# Varying a helical minibinder against an SRPBCC family protein

The target was an SRPBCC family protein from Alteromonadales: MILITIKQTLNAQPKQIISTLLDHQQLHRFFNAKFTLLQAQNEGQIEGGKGSVRQVKIGKITFSEQIISADQNQISYQIVGDKPVANHRGDIYLTANKDINTLVTELNYCISCSAPWWMPNALLKYVITKDITQALNNLNNYFLAGKV

The starting binder had 73 residues: SIVDELRKAADQLVEALRTGPLTPELQDHVDFLERTADYYIEHFGVTPEEEARILEHKEAVEKAVREAKAAQQ

The two are predicted to dock like this:
Amino acid sequence: MILITIKQTLNAQPKQIISTLLDHQQLHRFFNAKFTLLQAQNEGQIEGGKGSVRQVKIGKITFSEQIISADQNQISYQIVGDKPVANHRGDIYLTANKDINTLVTELNYCISCSAPWWMPNALLKYVITKDITQALNNLNNYFLAGKV
Amino acid sequence: SIVDELRKAADQLVEALRTGPLTPELQDHVDFLERTADYYIEHFGVTPEEEARILEHKEAVEKAVREAKAAQQ
Repeated sequence: MILITIKQTLNAQPKQIISTLLDHQQLHRFFNAKFTLLQAQNEGQIEGGKGSVRQVKIGKITFSEQIISADQNQISYQIVGDKPVANHRGDIYLTANKDINTLVTELNYCISCSAPWWMPNALLKYVITKDITQALNNLNNYFLAGKV
Repeated sequence: SIVDELRKAADQLVEALRTGPLTPELQDHVDFLERTADYYIEHFGVTPEEEARILEHKEAVEKAVREAKAAQQ
């Protein structure tokens, strides 16, 4: 089991961040993958929220993720099944920083999973950390460009 | 080092490819290693020496896959 925590400040408000991250088929703008929505959210849930299932394609690797919960301040999701990694969970928590002259949000991204038997934990942790960090930088650049 | 960890991963897959059947699951593991190697080269500022080492490990796995497929015919 590996555990990863990534913290980053984003130049957007929580609602904007959540709606952007739940726009599943546009996530290729930030993550190095293709996303296809397979199932919409459960009745009564926010758009793209709980119950949504998305296919993720990274080169030849294809897997599905399900949104377990989502509201205006958090998203939790997991891989459906045990491939490419087992016992996977992703949790995103947002805290607004209400400084008078700044509209920023502190994001805390927690990831846990079990590596396959052939994959050293250190390698998997490094790759996931770098992948998510780059995606969060892309996301912040997207928000900064929207303010111009 | 991360290049050493990638070598260890590649060696384990090569052994699996040579000692057992090429299953769809084993092919999925190979694909995951290849994505990992490609991502590392593309995003992590590797030296030419590190890149050559990573590509060598990737090629060793690809060669083992080709040999496993040939043995199944």

The site comprised a target loop (P116 to P120), the following helix bearing L123, Y126 and V127, and a neighboring patch including I58, K60, I61 and K83. The binder met it mainly with its first two helices. All structures and outcomes here were computed, and none was checked by experiment.

Each variant was made from, and compared with, the best design so far, called the template. Substituted positions always belong to the binder.

## 1. H to L at position 29

All told, this variant was predicted to bind far more weakly than the starting template. In helix 2, H29 had rested against target W118 and hydrogen-bonded to it. Leucine's side chain cannot form that bond, which may be why no reliable binding arrangement emerged.

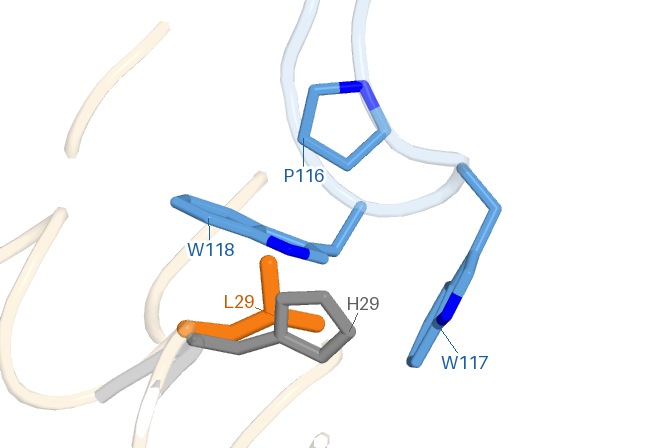
H to L at position 29, overlaid on the template's pose, with the old side chain gray, the new one orange and target P116, W117 and W118 blue. These views use one predicted model apiece and draw its polar contacts as dashes; the text follows the consensus of the predictions, so the two can differ.

## 2. Q to N at position 12

The computed verdict was improved binding, and this variant became the template. In helix 1, Q12 had simply leaned on target W118. Asparagine, one carbon shorter, kept that contact and added a hydrogen bond to the W118 backbone, which probably outweighed the lost contact between binder I2 and target L123.

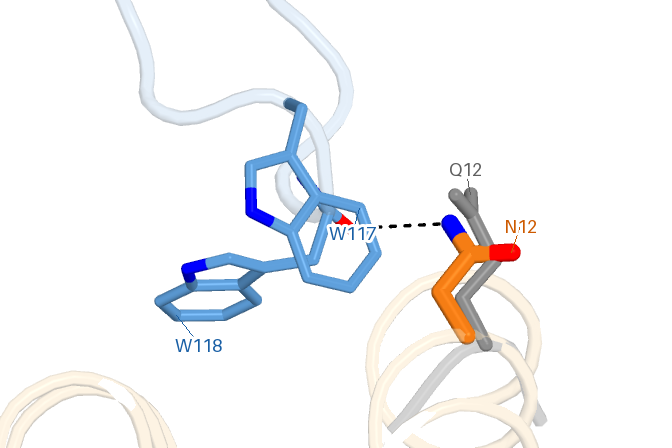
Q to N at position 12, beside target W117 and W118.

## 3. N to D at position 12

Predicted binding after this substitution was far worse than the template's, and the binder could not be placed with confidence. Aspartate resembles asparagine in shape but is charged and lacks the amide hydrogens, suggesting that the bond to the backbone of target W118 needed a donor.

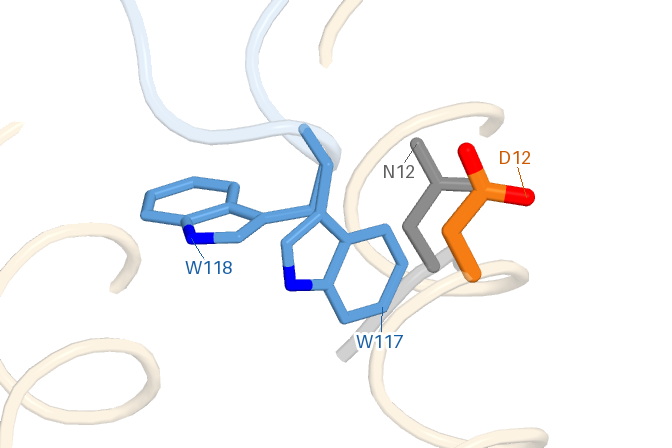
N to D at position 12, beside target W117 and W118.

## 4. A to I at position 9

Overall, the isoleucine variant was expected to bind far more weakly. A9, in helix 1, had set its methyl group against target W118. No dependable complex was found with the larger, branched side chain, possibly for lack of room.

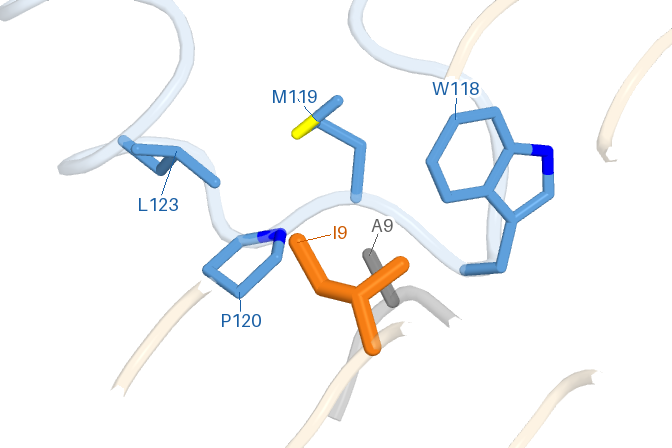
A to I at position 9, with target W118, M119, P120 and L123.

## 5. T to Y at position 36

The predicted verdict on tyrosine was reduced binding. It kept threonine's contact with target L123 and reached V127, while binder E5 also met L123. However, binder F32 lost target V85 and P116, and binder Y39 stopped packing against target D131. The large ring may have displaced its neighbors in helix 2.

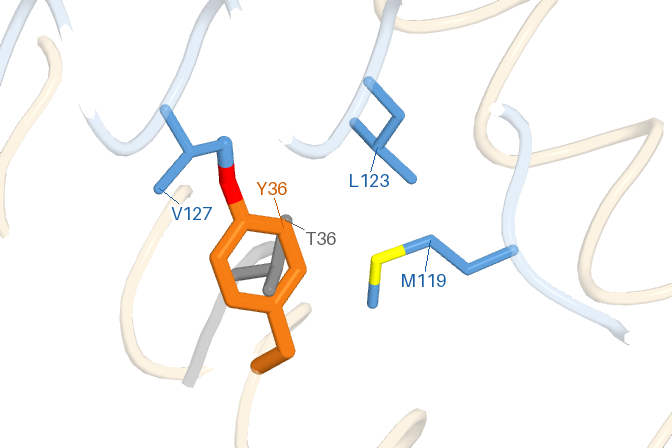
T to Y at position 36, with target M119, L123 and V127.

## 6. H to W at position 29

Modelled binding with tryptophan fell far below the template's, and no convincing pose remained. Tryptophan can donate a hydrogen bond, but its double ring was probably too large to take histidine's place against target W118.

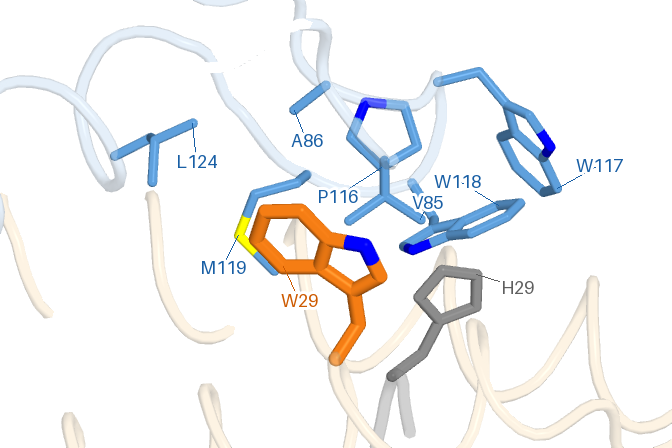
H to W at position 29, with target residues including V85, W117, W118 and M119.

## 7. L to F at position 13

All told, this variant was predicted to bind much more weakly. L13, in helix 1, had lain against target W117 and W118, whereas phenylalanine left the binder's placement uncertain. Aromatic rings often pair well with tryptophan, but this one may not have fitted.

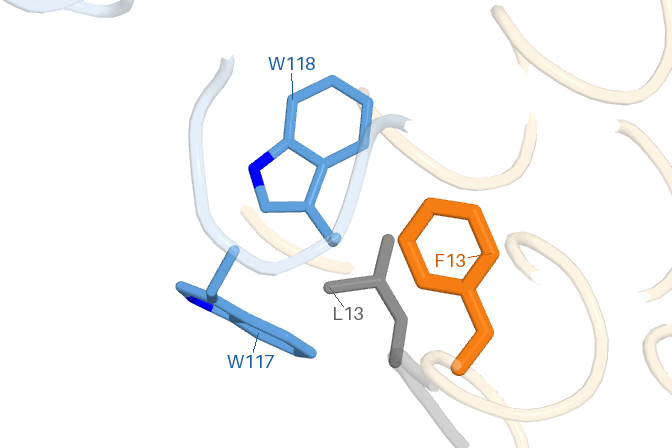
L to F at position 13, beside target W117 and W118.

## 8. T to S at position 36

For serine, the computed verdict was reduced binding. Without threonine's methyl group, the contact with target L123 lapsed. Binder F32 again lost target V85 and P116, and binder F44 lost target V127. Together with the tyrosine result, this suggested a space suited to threonine's size.

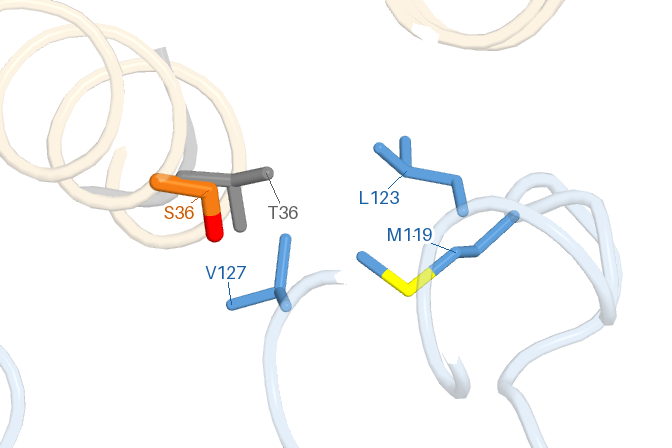
T to S at position 36, with target M119, L123 and V127.

## 9. A to E at position 16

Predicted binding after this substitution was worse than the template's. Both side chains touched target W117 from helix 1, so the contacts did not explain the decline. Holding a charge beside a largely nonpolar ring may have carried a cost.

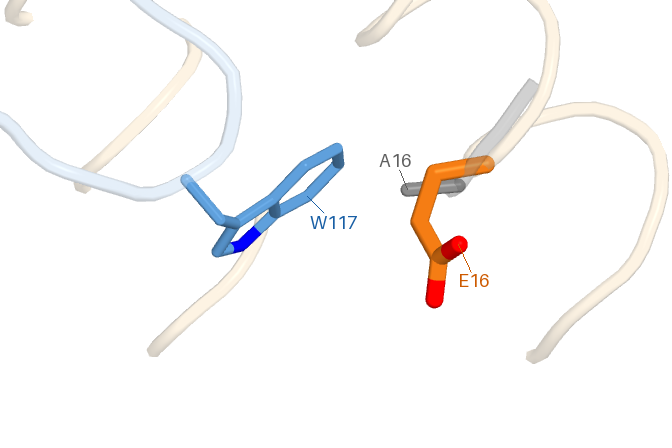
A to E at position 16, beside target W117.

## 10. Y to M at position 40

Overall, the methionine variant was predicted to bind far more strongly, and it became the template, retaining N12. Y40 had touched target Y126 in the starting design but had no stable target contact by this stage. Methionine only grazed target L123, yet binder I2 and E5 both gained contact with that residue. Removing a bulky ring from helix 2 perhaps let helix 1 settle closer.

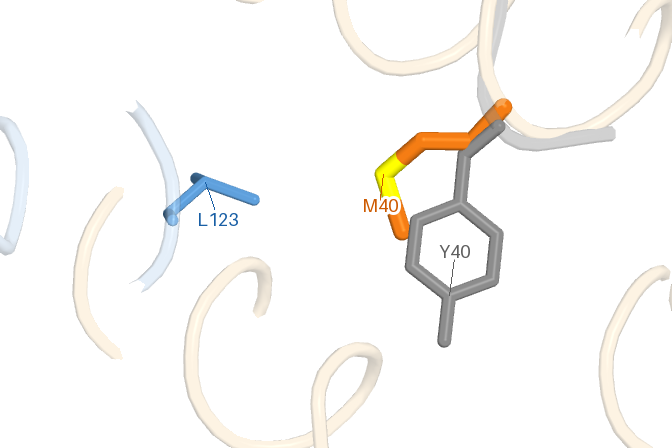
Y to M at position 40, beside target L123.

## 11. R to T at position 35

The modelled verdict was improved binding, so T35 joined N12 and M40 in the template. Threonine preserved arginine's packing against target I58 and I61 and added a hydrogen bond to the backbone of target K60.

Elsewhere, binder E34 formed a salt bridge with target K60, binder Y39 hydrogen-bonded to the backbone of target N32, and binder F44 reached target Q134. A short, neutral side chain plausibly suited this lysine-bearing patch better than a long, positive one.

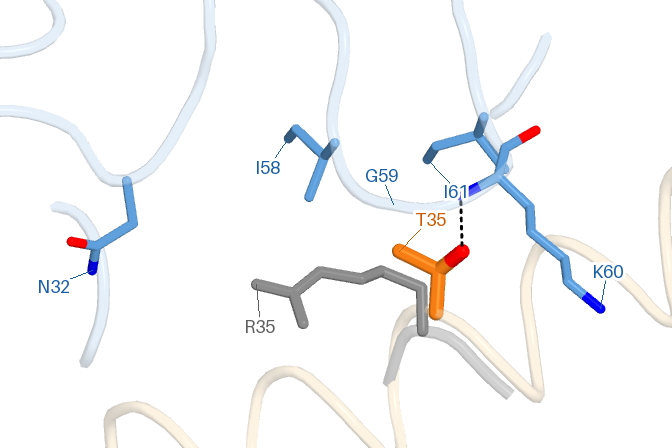
R to T at position 35, with target N32, I58, G59, K60 and I61.

## 12. H to N at position 29

Predicted binding with asparagine was on par with the template's, and H29 stayed. Asparagine gave up target W117 but kept both the packing and the hydrogen bond with W118. Read alongside leucine and tryptophan, this pointed to a need for a compact hydrogen-bonding group.

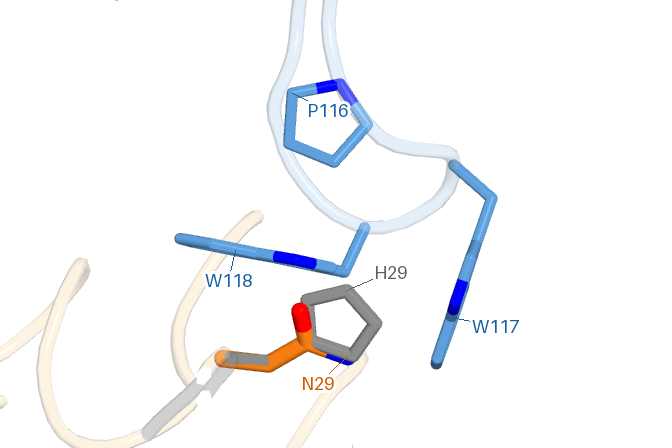
H to N at position 29, with target P116, W117 and W118.

## 13. L to T at position 6

All told, this variant was expected to bind about as well as the template, which kept L6. Leucine had pressed against target L123 from helix 1, while threonine only skimmed it. Binder M40 packed more firmly against target L123, Y126 and V127, possibly compensating.

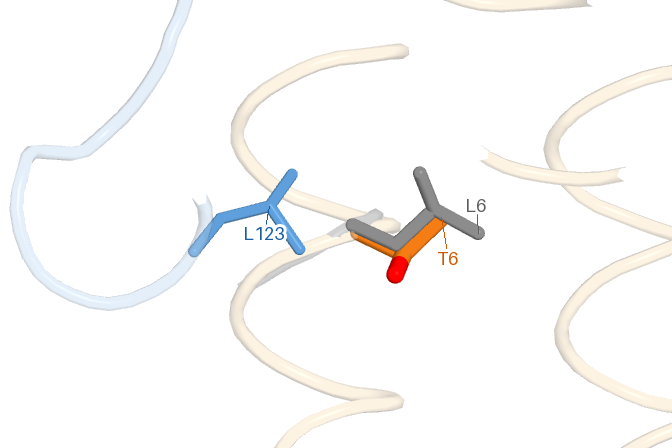
L to T at position 6, beside target L123.

## 14. M to Q at position 40

The computed verdict on glutamine was essentially unchanged binding, so M40 remained. Methionine had lightly brushed target L123, Y126 and V127, and glutamine brushed L123 and Y126. The earlier gain here therefore seemed to owe more to a slim, flexible shape than to hydrophobicity.

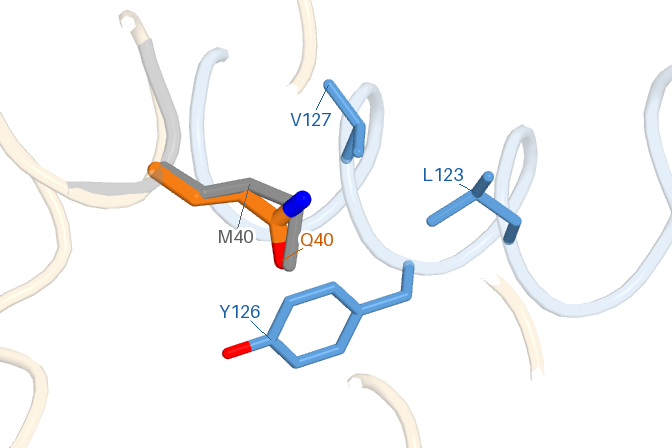
M to Q at position 40, with target L123, Y126 and V127.

## 15. E to Y at position 34

Modelled binding with tyrosine roughly matched the template's, and E34 was retained. Its salt bridge from helix 2 to target K60 gave way to a glancing contact, implying that the charge pair contributed little.

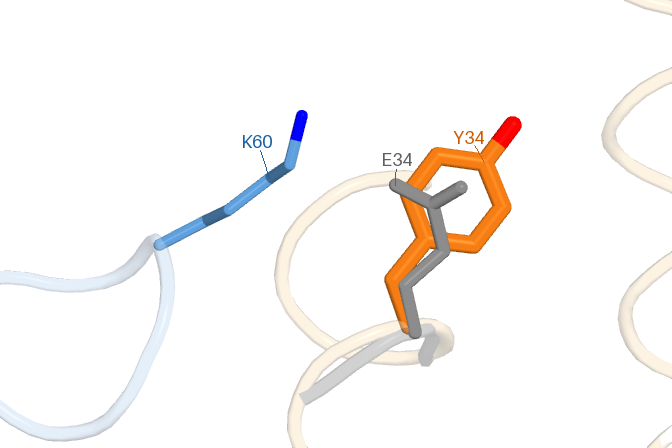
E to Y at position 34, beside target K60.

## 16. L to V at position 13

On balance, the valine variant was predicted to bind no differently, and it was not carried forward. Valine lost target W117 but held W118, while binder T36 gained target M119. This position apparently tolerated a smaller side chain much better than a larger one.

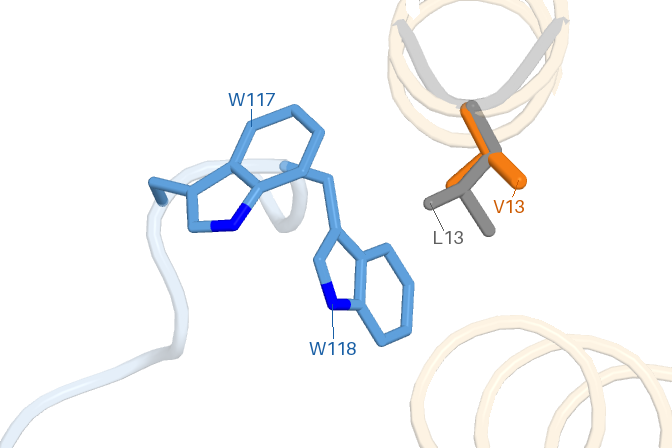
L to V at position 13, beside target W117 and W118.

## 17. A to F at position 9

The predicted verdict was greatly reduced binding. Phenylalanine extended alanine's contact with target W118 to M119, P120 and L123. In exchange, binder N12 lost its packing against target W118, and binder L13 lost both W117 and W118. As with isoleucine, bulk probably crowded the loop, and the new contacts did not make up for it.

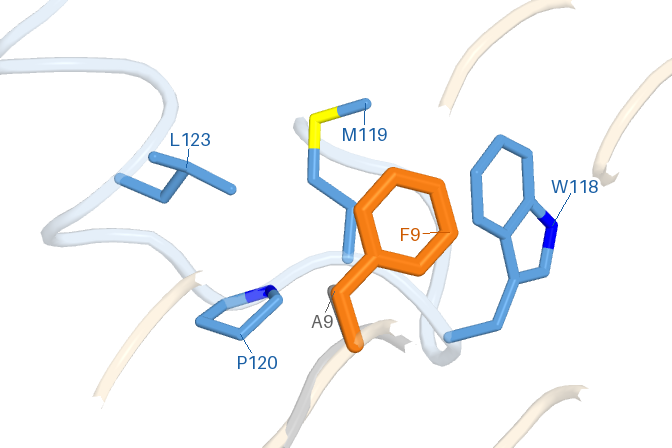
A to F at position 9, with target W118, M119, P120 and L123.

## The final design

Variant 11 was the best overall, with predicted binding far better than the starting design's. It combined Q to N at position 12, Y to M at position 40 and R to T at position 35.

Its sequence was: SIVDELRKAADNLVEALRTGPLTPELQDHVDFLETTADYMIEHFGVTPEEEARILEHKEAVEKAVREAKAAQQ

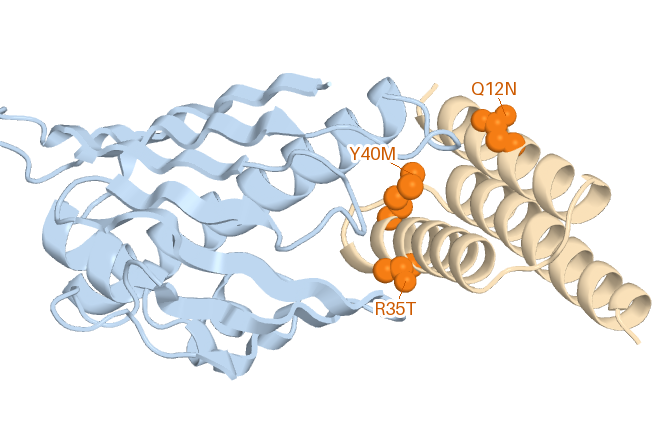
The final complex, with the target pale blue, the binder pale orange and the substituted side chains N12, T35 and M40 as orange spheres.

## What this target wants from a binder

The predictions favored a close fit around target W118: a small alanine at binder position 9, asparagine at 12 to bond with the backbone, leucine or valine at 13, and histidine or asparagine at 29. Beside target W117, alanine was preferred to glutamate at 16.

Along helix 2, they favored threonine at 35 against target I58, K60 and I61, threonine at 36, and flexible methionine or glutamine at 40. Binder F32, Y39 and F44 made broad aromatic contacts, and binder D28 paired with target K83, although none of these was varied. Positions 6 and 34 each tolerated the alternative tried.

The features to avoid, as modelled, were extra bulk at 9, 13, 29 or 36, a negative charge at 12 or 16, loss of the hydrogen bond at 29 or the methyl group at 36, and a return to arginine at 35 or tyrosine at 40.